# Varying an antibody Fv against a Thermus PH domain-containing protein

The target was a PH domain-containing protein from Thermus.

Target sequence: MEKVLIFETEEAKVRWMKALEKATFGRALAEEDHGWPKPALRIRGATPSQIMAASTWAGFEPVWEG

Starting Fv, numbered sequentially along each chain: VH: EVQLVQSGAEVKKPGSSVKVSCKASGGSFRKHLISWVRQAPGQGLEWMGGIMQIVGFINYAQKFQGRVTITADESTSTAYMELSSLRSEDTAVYYCARNFEFSPGFASWGQGTLVTVSS VL: NFMLTQPHSVSESPGKTVTISCTRSSGSIGGYNVYWYQQRPGSAPTTVIYRNDERPSGVPDRFSGSIDSSSNSASLTISGLKTEDEADYYCQSNDVDEEVIVFGGGTKLTVL

Here is the predicted structure of the unmutated complex.
């Protein structure tokens, strides 16, 4: 199953996505998923450690769906 | 609970360098943001930079760019901060700190290391 | 980078309530969490509030944190002041774009 992260606001999603880009050295292992009622990112192979690093700098843990 | 134990106080001459160590006991720091924060006598807290080793992240506050080097040794759970070209204004207590999970806020602080720069 | 501005000092009597402000110069205060640290003389800082309004284990419930988006500020509120609360207090926040952590200038709380 593909992993999807849900965010409360578009601003929170953008901050988290930027943090992931930095933690992956620009590899951007997540993409926007417009099929959800809240802002969402589809994870495309980001490791648990990379997700943890992104959440650390963004300052929150996104809600997990799926 | 993690304890952060820092190396002892140092007296340095202007123009030299200092390297302070921070050892985590009762846990590790590889997956955590480990930061260095300094406090000059009678002054506030000032973030110098941090390292998150598992993803190769290292960044420094602009003020210290070019003079500070932060490193870590996974095998000993020890982080290091080296500050070069020391001046009297660098006299301060230097703290290491480890973040809360999923947060850049600090949960644990080292005891501090006094570095005195005098001629 | 952004700055966090705190009053230099505040004072209040035992048993009363004090509020320490922390105003962010650029970017939204609500976009990033705010953390509060207590530092007693001669000691390392300790964390009294994390993620805006949460208390670490062992921190009394008379310590509370809040965010005010309209003034772009955070506040630390200490009710039922005790003499042991006399300390310096620092707020902290961050920015993902620069990957920096910023402290406020600190507030000296005197309990008279």
């Amino acid at each position: 199953m593909e992993k999807v992260l849900i965010f409360e606001t578009e601003e929170a999603k953008v901050r988290w996505m930027k943090a992931l880009e930095k933690a992956t050295f620009g590899r951007a292992l997540a993409e926007e998923d417009h099929g959800w009622p809240k802002p969402a990112l589809r994870i495309r192979g980001a490791t648990p450690s990379q997700i943890m690093a992104a959440s650390t700098w963004a300052g929150f843990e996104p809600v997990w769906e799926g | 609970e993690v304890q952060l134990v820092q190396s002892g106080a140092e007296v340095k001459k202007p123009g030299s360098s200092v390297k302070v160590s921070c050892k985590a006991s009762g846990g590790s720091f590889r997956k955590h943001l480990i930061s260095w924060v300094r406090q000059a006598p009678g002054q506030g807290l000032e973030w110098m930079g941090g390292i998150m080793q598992i993803v190769g992240f290292i960044n420094y506050a602009q003020k210290f760019q070019g003079r500070v080097t932060i490193t870590a040794d996974e095998s000993t759970s020890t982080a290091y901060m080296e500050l070069s070209s020391l001046r009297s204004e660098d006299t301060a207590v230097y703290y290491c700190a480890r973040n809360f999970e999923f947060s850049p806020g600090f949960a644990s602080w080292g005891q501090g290391t006094l570095v005195t720069v005098s001629s | 980078n952004f700055m966090l501005t705190q009053p230099h000092s505040v004072s209040e009597s035992p048993g009363k309530t004090v509020t320490i402000s922390c105003t962010r110069s650029s970017g939204s205060i609500g976009g990033y969490n705010v953390y509060w640290y207590q530092q007693r003389p001669g000691s390392a800082p300790t964390t009294v509030i994390y993620r805006n309004d949460e208390r670490p284990s062992g921190v009394p419930d008379r310590f509370s944190g809040s965010i005010d988006s309209s003034s772009n500020s955070a506040s630390l509120t200490i009710s039922g002041l005790k003499t042991e609360d006399e300390a310096d207090y620092y707020c902290q926040s961050n920015d993902v774009d620069e990957e920096v952590i910023v402290f406020g200038g600190g507030t000296k709380l005197t309990v008279l």

Nothing was measured in the laboratory; all structures and effects on binding were computed predictions.

## Step 1: VH R30S, VH F102R and VL D97K

VH R30 in CDR-H1 had no steady target contact, VH F102 in CDR-H3 lay against target M52, S55 and E61, and VL D97 in CDR-L3 made a salt bridge with target K18 and a backbone hydrogen bond to target K22. Applied together, R30S, F102R and D97K were predicted to be detrimental to binding, so the starting design remained the parent.

The variant could not be placed reliably. Lysine may have been repelled by target K18, but no single change could be blamed.

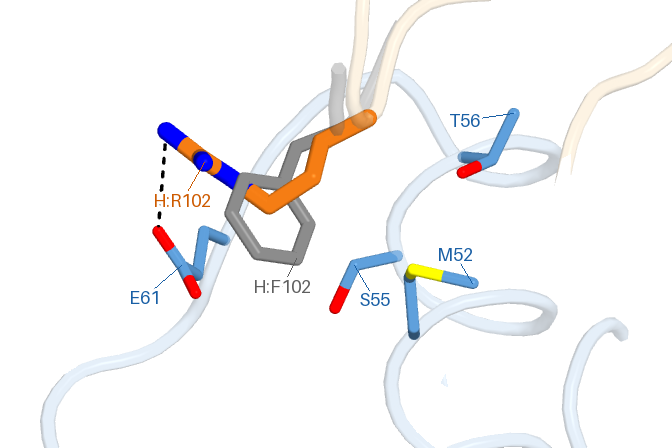
VH F102R, with the old side chain in gray, the new one in orange, and target M52, S55, T56 and E61 in blue. Throughout, dashed lines are the polar contacts of just the one model drawn; the description keeps to bonds found in a majority of the models.

## Step 2: VH S103R

VH S103 in CDR-H3 only grazed target T56 and G59. Under the S103R variant, interaction with the target was expected to be disfavoured, and serine stayed.

No dependable binding geometry emerged. A long, charged arginine probably needed more room than this spot offered.

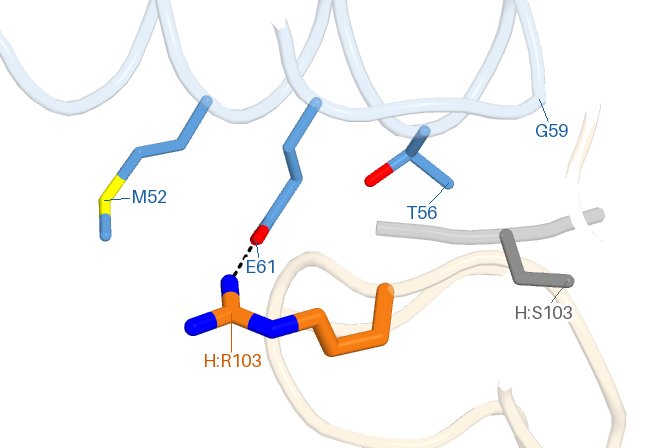
VH S103R beside target M52, T56, G59 and E61.

## Step 3: VH V55L

VH V55 in CDR-H2 rested against Q50 and A53 on a target helix. Owing to V55L, the modelled complex weakened, and the parent was kept.

The new contacts were uncertain. Leucine is also hydrophobic, but it is longer and branches farther from the backbone, so it may have fitted the helix less well.

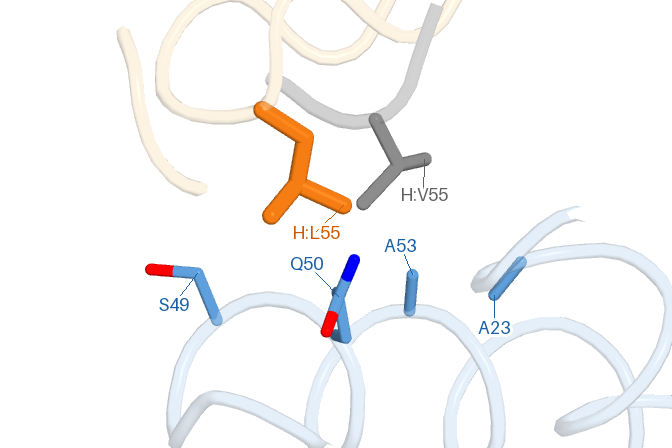
VH V55L among target A23, S49, Q50 and A53.

## Step 4: VH N99Y

VH N99 in CDR-H3 made marginal contact with target T56. Applied to this binder, N99Y was predicted to harm binding and was dropped.

The Fv had no clear placement on the target. A lightly touching residue need not have free space around it, and the aromatic ring may have crowded its neighbours.

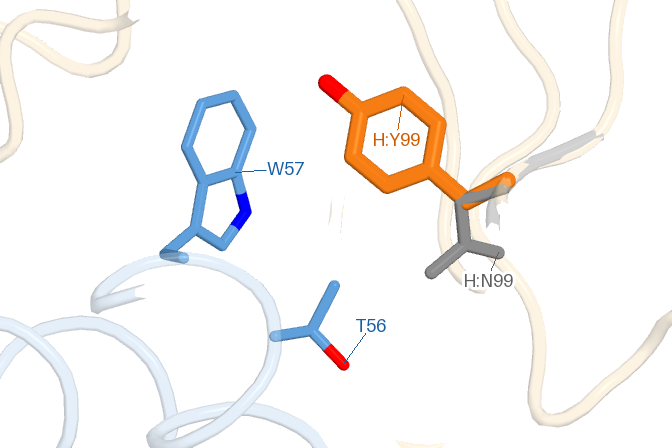
VH N99Y, superimposed on the parent's pose, near target T56 and W57.

## Step 5: VH L33R

VH L33 in CDR-H1 leaned on target W57. With L33R, the computed interaction was disfavoured, so leucine remained.

The resulting structure was too uncertain to interpret. Burying a charge beside the tryptophan plausibly cost more than it returned.

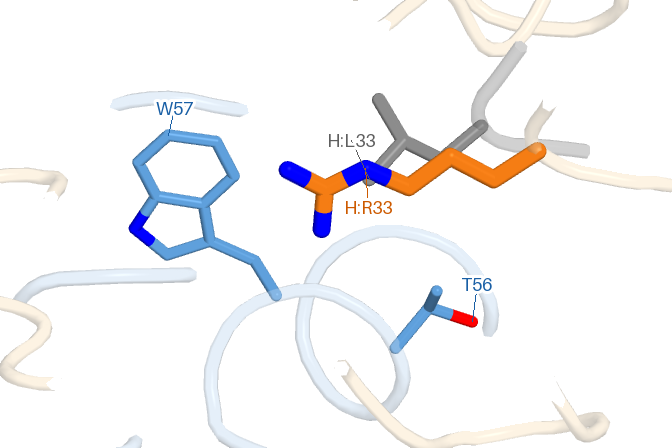
VH L33R next to target T56 and W57.

## Step 6: VL V96W

VL V96 in CDR-L3 nestled among target K18, A19 and W57. As a result of V96W, the complex was predicted to weaken, and the change was discarded.

No trustworthy arrangement was found. Valine had sat between two helical stretches of the target, in a space probably too small for tryptophan.

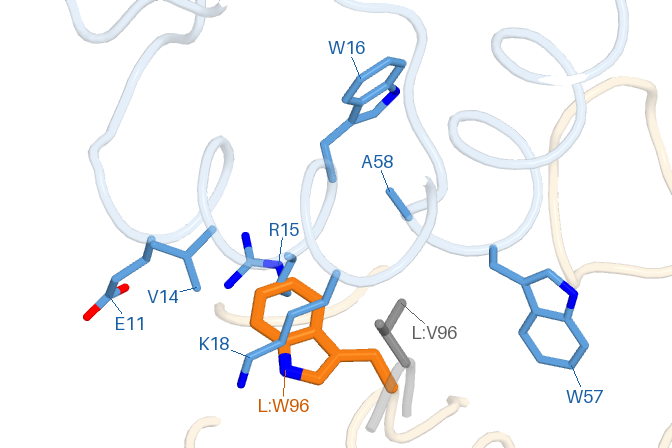
VL V96W, overlaid on the parent's pose, with target residues including R15, K18, W57 and A58.

## Step 7: VH M52I

VH M52 in CDR-H2 contacted target A53 and T56. In this binder, M52I was predicted to be beneficial for binding, and the variant became the parent.

Isoleucine retained the packing against target A53 alone. Elsewhere, target K22 gained a contact with VH F57 and a salt bridge with VL E99, while losing its hydrogen bond to the VL D97 backbone. The shorter, stiffer side chain may have let the surrounding loops settle more favourably.

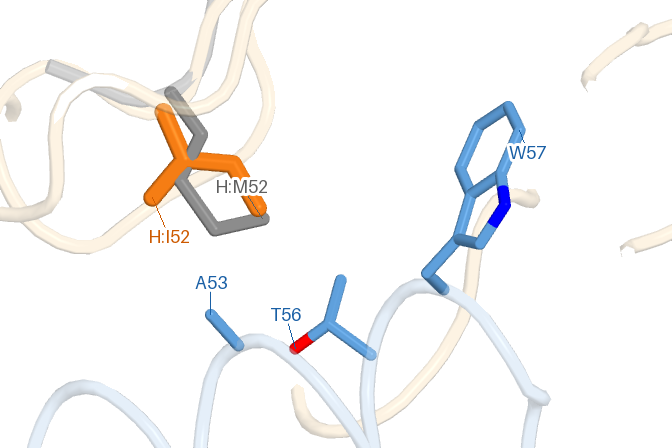
VH M52I facing target A53, T56 and W57.

## Step 8: VL D95W

VL D95 in CDR-L3 just brushed target W57. Under the D95W variant, the predicted interaction was essentially unaffected, and the parent stood.

Tryptophan found no steady partner, and the contacts of VH F57 and VL E99 gained in step 7 disappeared. The side chain probably pointed away from the target, where extra bulk offered little.

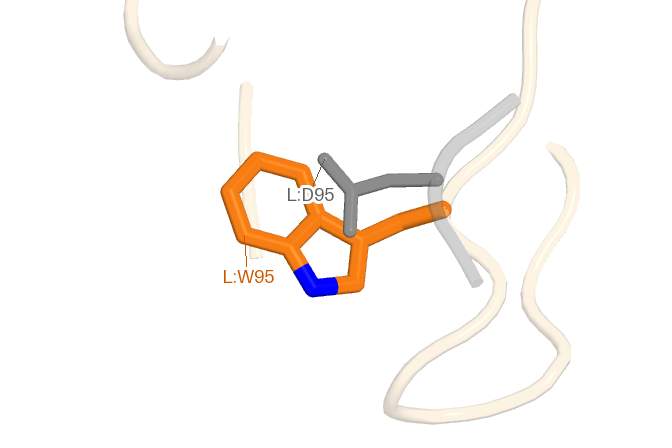
VL D95W, with no target residue near enough to be drawn.

## Step 9: VH I58Q, VH N99Y and VH F102R

VH I58 in CDR-H2 lacked a steady target contact; in CDR-H3, VH N99 grazed target T56 and VH F102 covered target M52, S55 and E61. Owing to I58Q, N99Y and F102R, the modelled complex weakened greatly, and none was kept.

Contacts could not be assigned with confidence. N99Y had been unfavourable alone and probably contributed, though the share of each change was unknown.

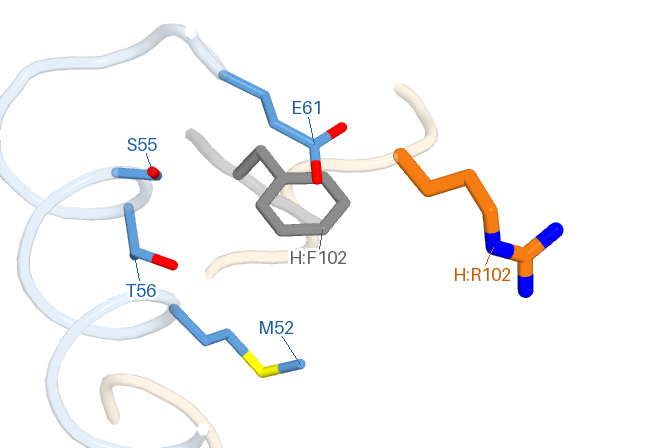
VH F102R, laid over the parent's pose, near target M52, S55, T56 and E61.

## Step 10: VH I54P

VH I54 in CDR-H2 sat against target S49. Applied to the parent, I54P was predicted to be detrimental, so isoleucine stayed.

Proline scarcely reached target S49. The lost packing was a likely cause, and proline's ring may also have constrained the loop backbone.

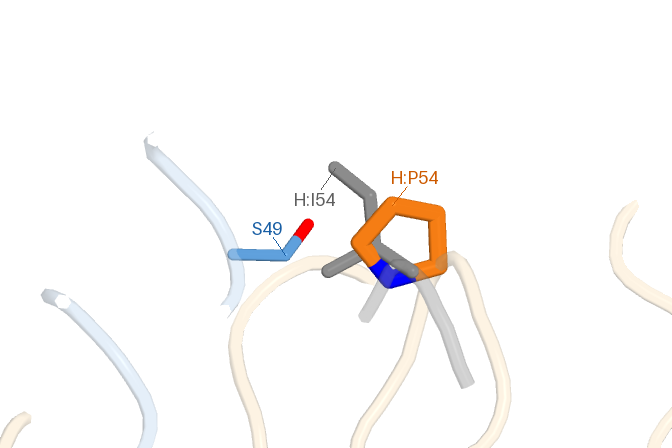
VH I54P beside target S49, with the parent superimposed on the new pose.

## Step 11: VH V55I, VH F102R and VL V100A

VH V55 now touched target S49 and Q50, VH F102 still met target M52, S55 and E61, and VL V100 in CDR-L3 skimmed target W57. With V55I, F102R and V100A, interaction was expected to be disfavoured, and the parent was retained.

Isoleucine added a contact with target A23, arginine kept the old partners and formed a salt bridge with target E61, and alanine still skimmed target W57. VH P104 also settled against target G59. These contacts did not explain the loss, although an exposed salt bridge may be a poor exchange for an aromatic ring.

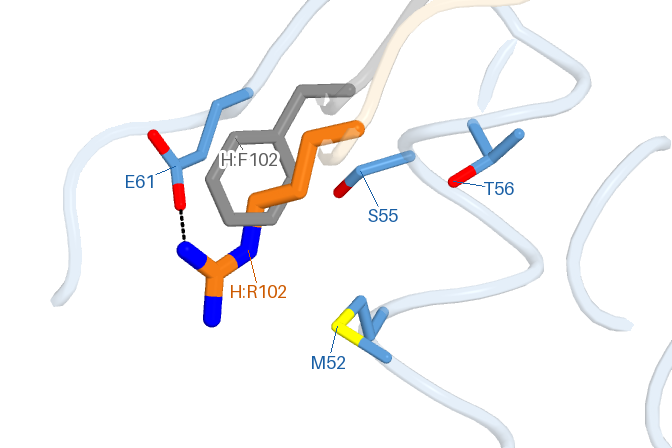
VH F102R alongside target M52, S55, T56 and E61.

## Step 12: VH I58T, VL D97Y and VL I101K

VH I58 had no consistent target partner; in CDR-L3, VL D97 lay against target K18 and paired with its charge, while VL I101 touched target W57. Through I58T, D97Y and I101K, the complex was predicted to weaken sharply, and all were set aside.

The binding geometry was unresolved. Removing a salt bridge and putting a charge beside target W57 were both plausible causes.

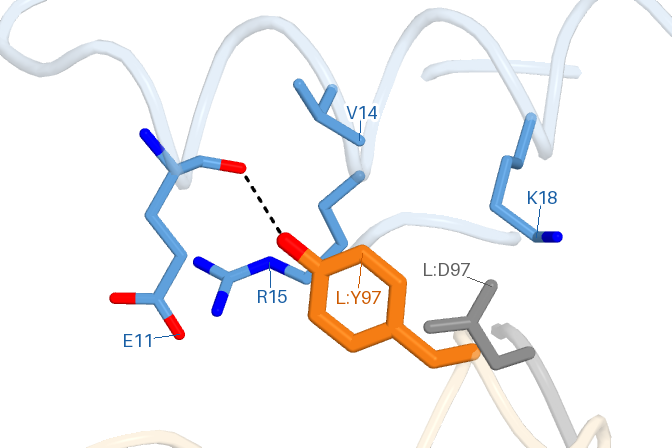
VL D97Y near target E11, V14, R15 and K18.

## Step 13: VH N99L, VH S103H and VL N94M

VH N99 brushed target T56, VH S103 brushed target T56 and G59, and VL N94 in CDR-L3 hydrogen-bonded to the backbone of target W57. Applied together, N99L, S103H and N94M were predicted to be highly detrimental, leaving the parent in place.

No reliable structure resulted. Methionine could not reproduce asparagine's hydrogen bond, and the VH changes may have disturbed CDR-H3, but these effects were not separated.

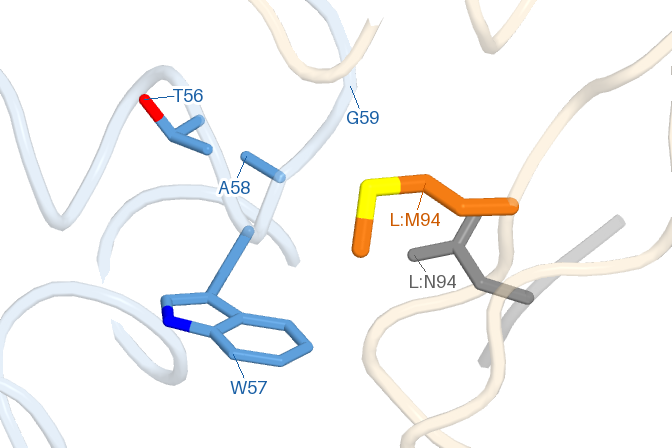
VL N94M beside target T56, W57, A58 and G59.

## Step 14: VH P104L

VH P104 in CDR-H3 lightly touched target T56, W57 and G59. Under the P104L variant, the computed interaction was about the same, so proline stayed.

Leucine pressed against target W57, and the backbones of VH F102 and target F60 formed a hydrogen bond. However, VL N33 and VL N94 lost their bonds to the backbone of target G59 and W57, respectively, and VL V96 left target K18. The VH gains and VL losses apparently cancelled.

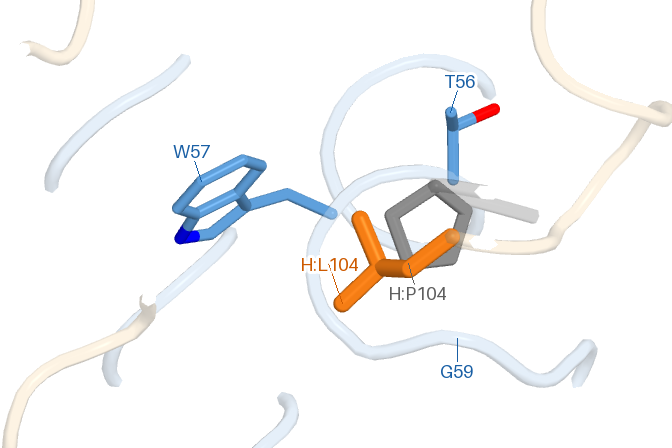
VH P104L near target T56, W57 and G59.

## Step 15: VH L33I, VH N59M and VL V96T

In this parent, VH L33 grazed target T56 and W57, VH N59 in CDR-H2 rested on target W57, and VL V96 contacted target K18, A19 and W57. Owing to L33I, N59M and V96T, the modelled complex became much weaker, and the set was dropped.

The variant's position was uncertain. All three changes bordered target W57, suggesting that its surroundings were sensitive to even modest shifts in shape and polarity.

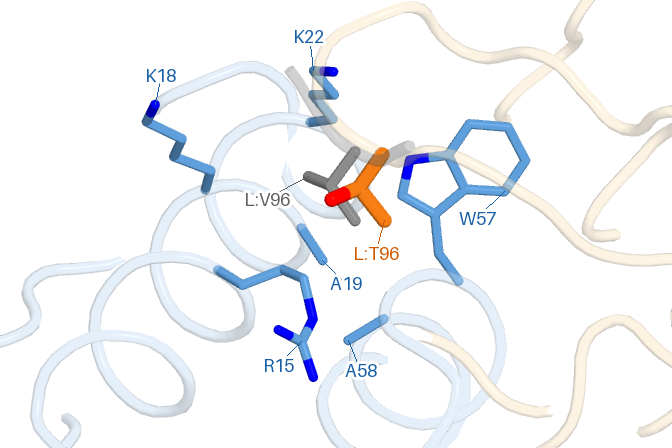
VL V96T among target R15, K18, A19, K22, W57 and A58.

## Step 16: VH K31W, VH F57Q and VH F102Y

VH K31 in CDR-H1 touched target M52; VH F57 in CDR-H2 met target K22, A23 and W57; and VH F102 lay on target M52, S55 and E61. Applied to this binder, K31W, F57Q and F102Y were predicted to be strongly beneficial, and the variant became the parent.

Tryptophan spread across target P48, S49 and M52, whereas glutamine made only glancing contacts. Tyrosine kept the old packing and added hydrogen bonds to target E61 and, backbone to backbone, target F60. VL D97 regained its backbone bond to target K22 but lost packing against target K18, and VL E99 traded its salt bridge with target K22 for contact with target W57. The broad indole surface at VH 31 was a plausible contributor, though it was not tested alone.

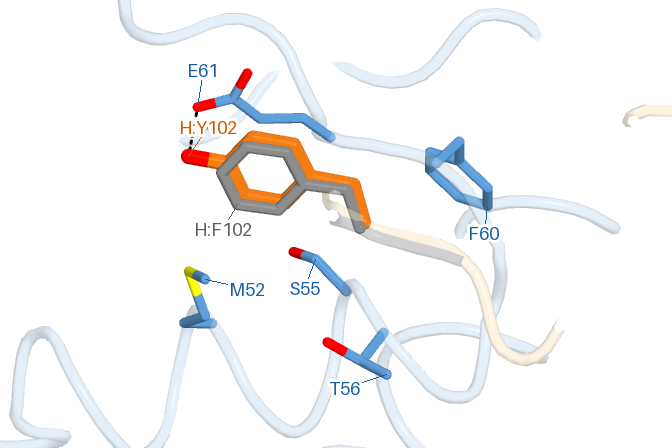
VH F102Y with target M52, S55, T56, F60 and E61.

## Step 17: VH Y102F

VH Y102 contacted target M52, S55 and E61 and hydrogen-bonded to target F60 and E61. With Y102F, which removed its hydroxyl, interaction was predicted to be largely unaffected, and tyrosine was kept.

Phenylalanine lost the hydrogen bond to target E61, preserved the other contacts and also lay against target F60. The hydroxyl therefore seemed dispensable, pointing to VH K31W, VH F57Q or both as the source of the previous gain.

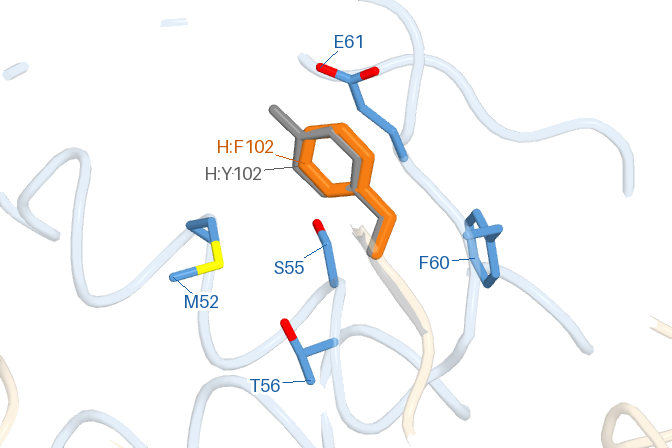
VH Y102F with target M52, S55, T56, F60 and E61.

## The best design

The step 16 variant, carrying VH K31W, M52I, F57Q and F102Y, was the best overall. It was predicted to bind far better than the start, with moderate confidence in its modelled interface.

Final Fv: VH: EVQLVQSGAEVKKPGSSVKVSCKASGGSFRWHLISWVRQAPGQGLEWMGGIIQIVGQINYAQKFQGRVTITADESTSTAYMELSSLRSEDTAVYYCARNFEYSPGFASWGQGTLVTVSS VL: NFMLTQPHSVSESPGKTVTISCTRSSGSIGGYNVYWYQQRPGSAPTTVIYRNDERPSGVPDRFSGSIDSSSNSASLTISGLKTEDEADYYCQSNDVDEEVIVFGGGTKLTVL

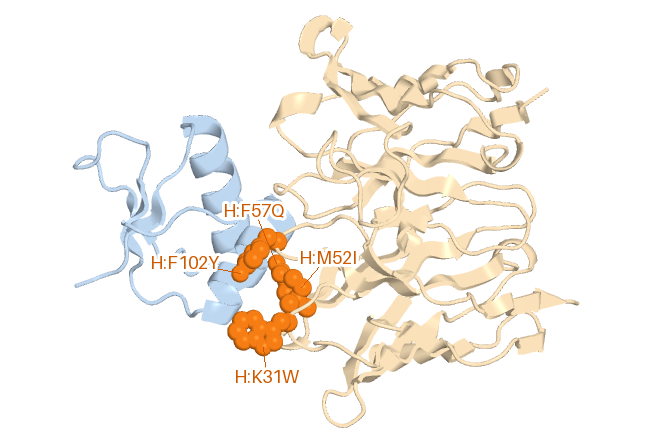
The whole final complex, with the target in pale blue, the binder in pale orange and the side chains that differ from the start as orange spheres.

## What this target wanted from a binder

The predictions favoured a close-fitting, largely nonpolar cradle for target W57, formed by VH L33, W47 and N59 with VL V96, E99 and I101. Along the target helix from P48 to S55, they favoured aromatic rings at VH 31 and 102 and branched aliphatic residues at VH 52, 54 and 55. Phenylalanine and tyrosine served about equally at VH 102, while VH W31 and Q57 were supported only in combination.

The preferred design also kept its polar anchors: acidic VL D97 opposite target K18, VL N33 and N94 bonded to the target backbone, and VL G31 and Y32 against target R15.

The predictions argued against positive charge beside target W57, bulky residues at VH 99, VH 103 or VL 96, proline at VH 54 and leucine at VH 55. Arginine at VH 102 appeared only in variants with poorer predicted binding, though always alongside other changes.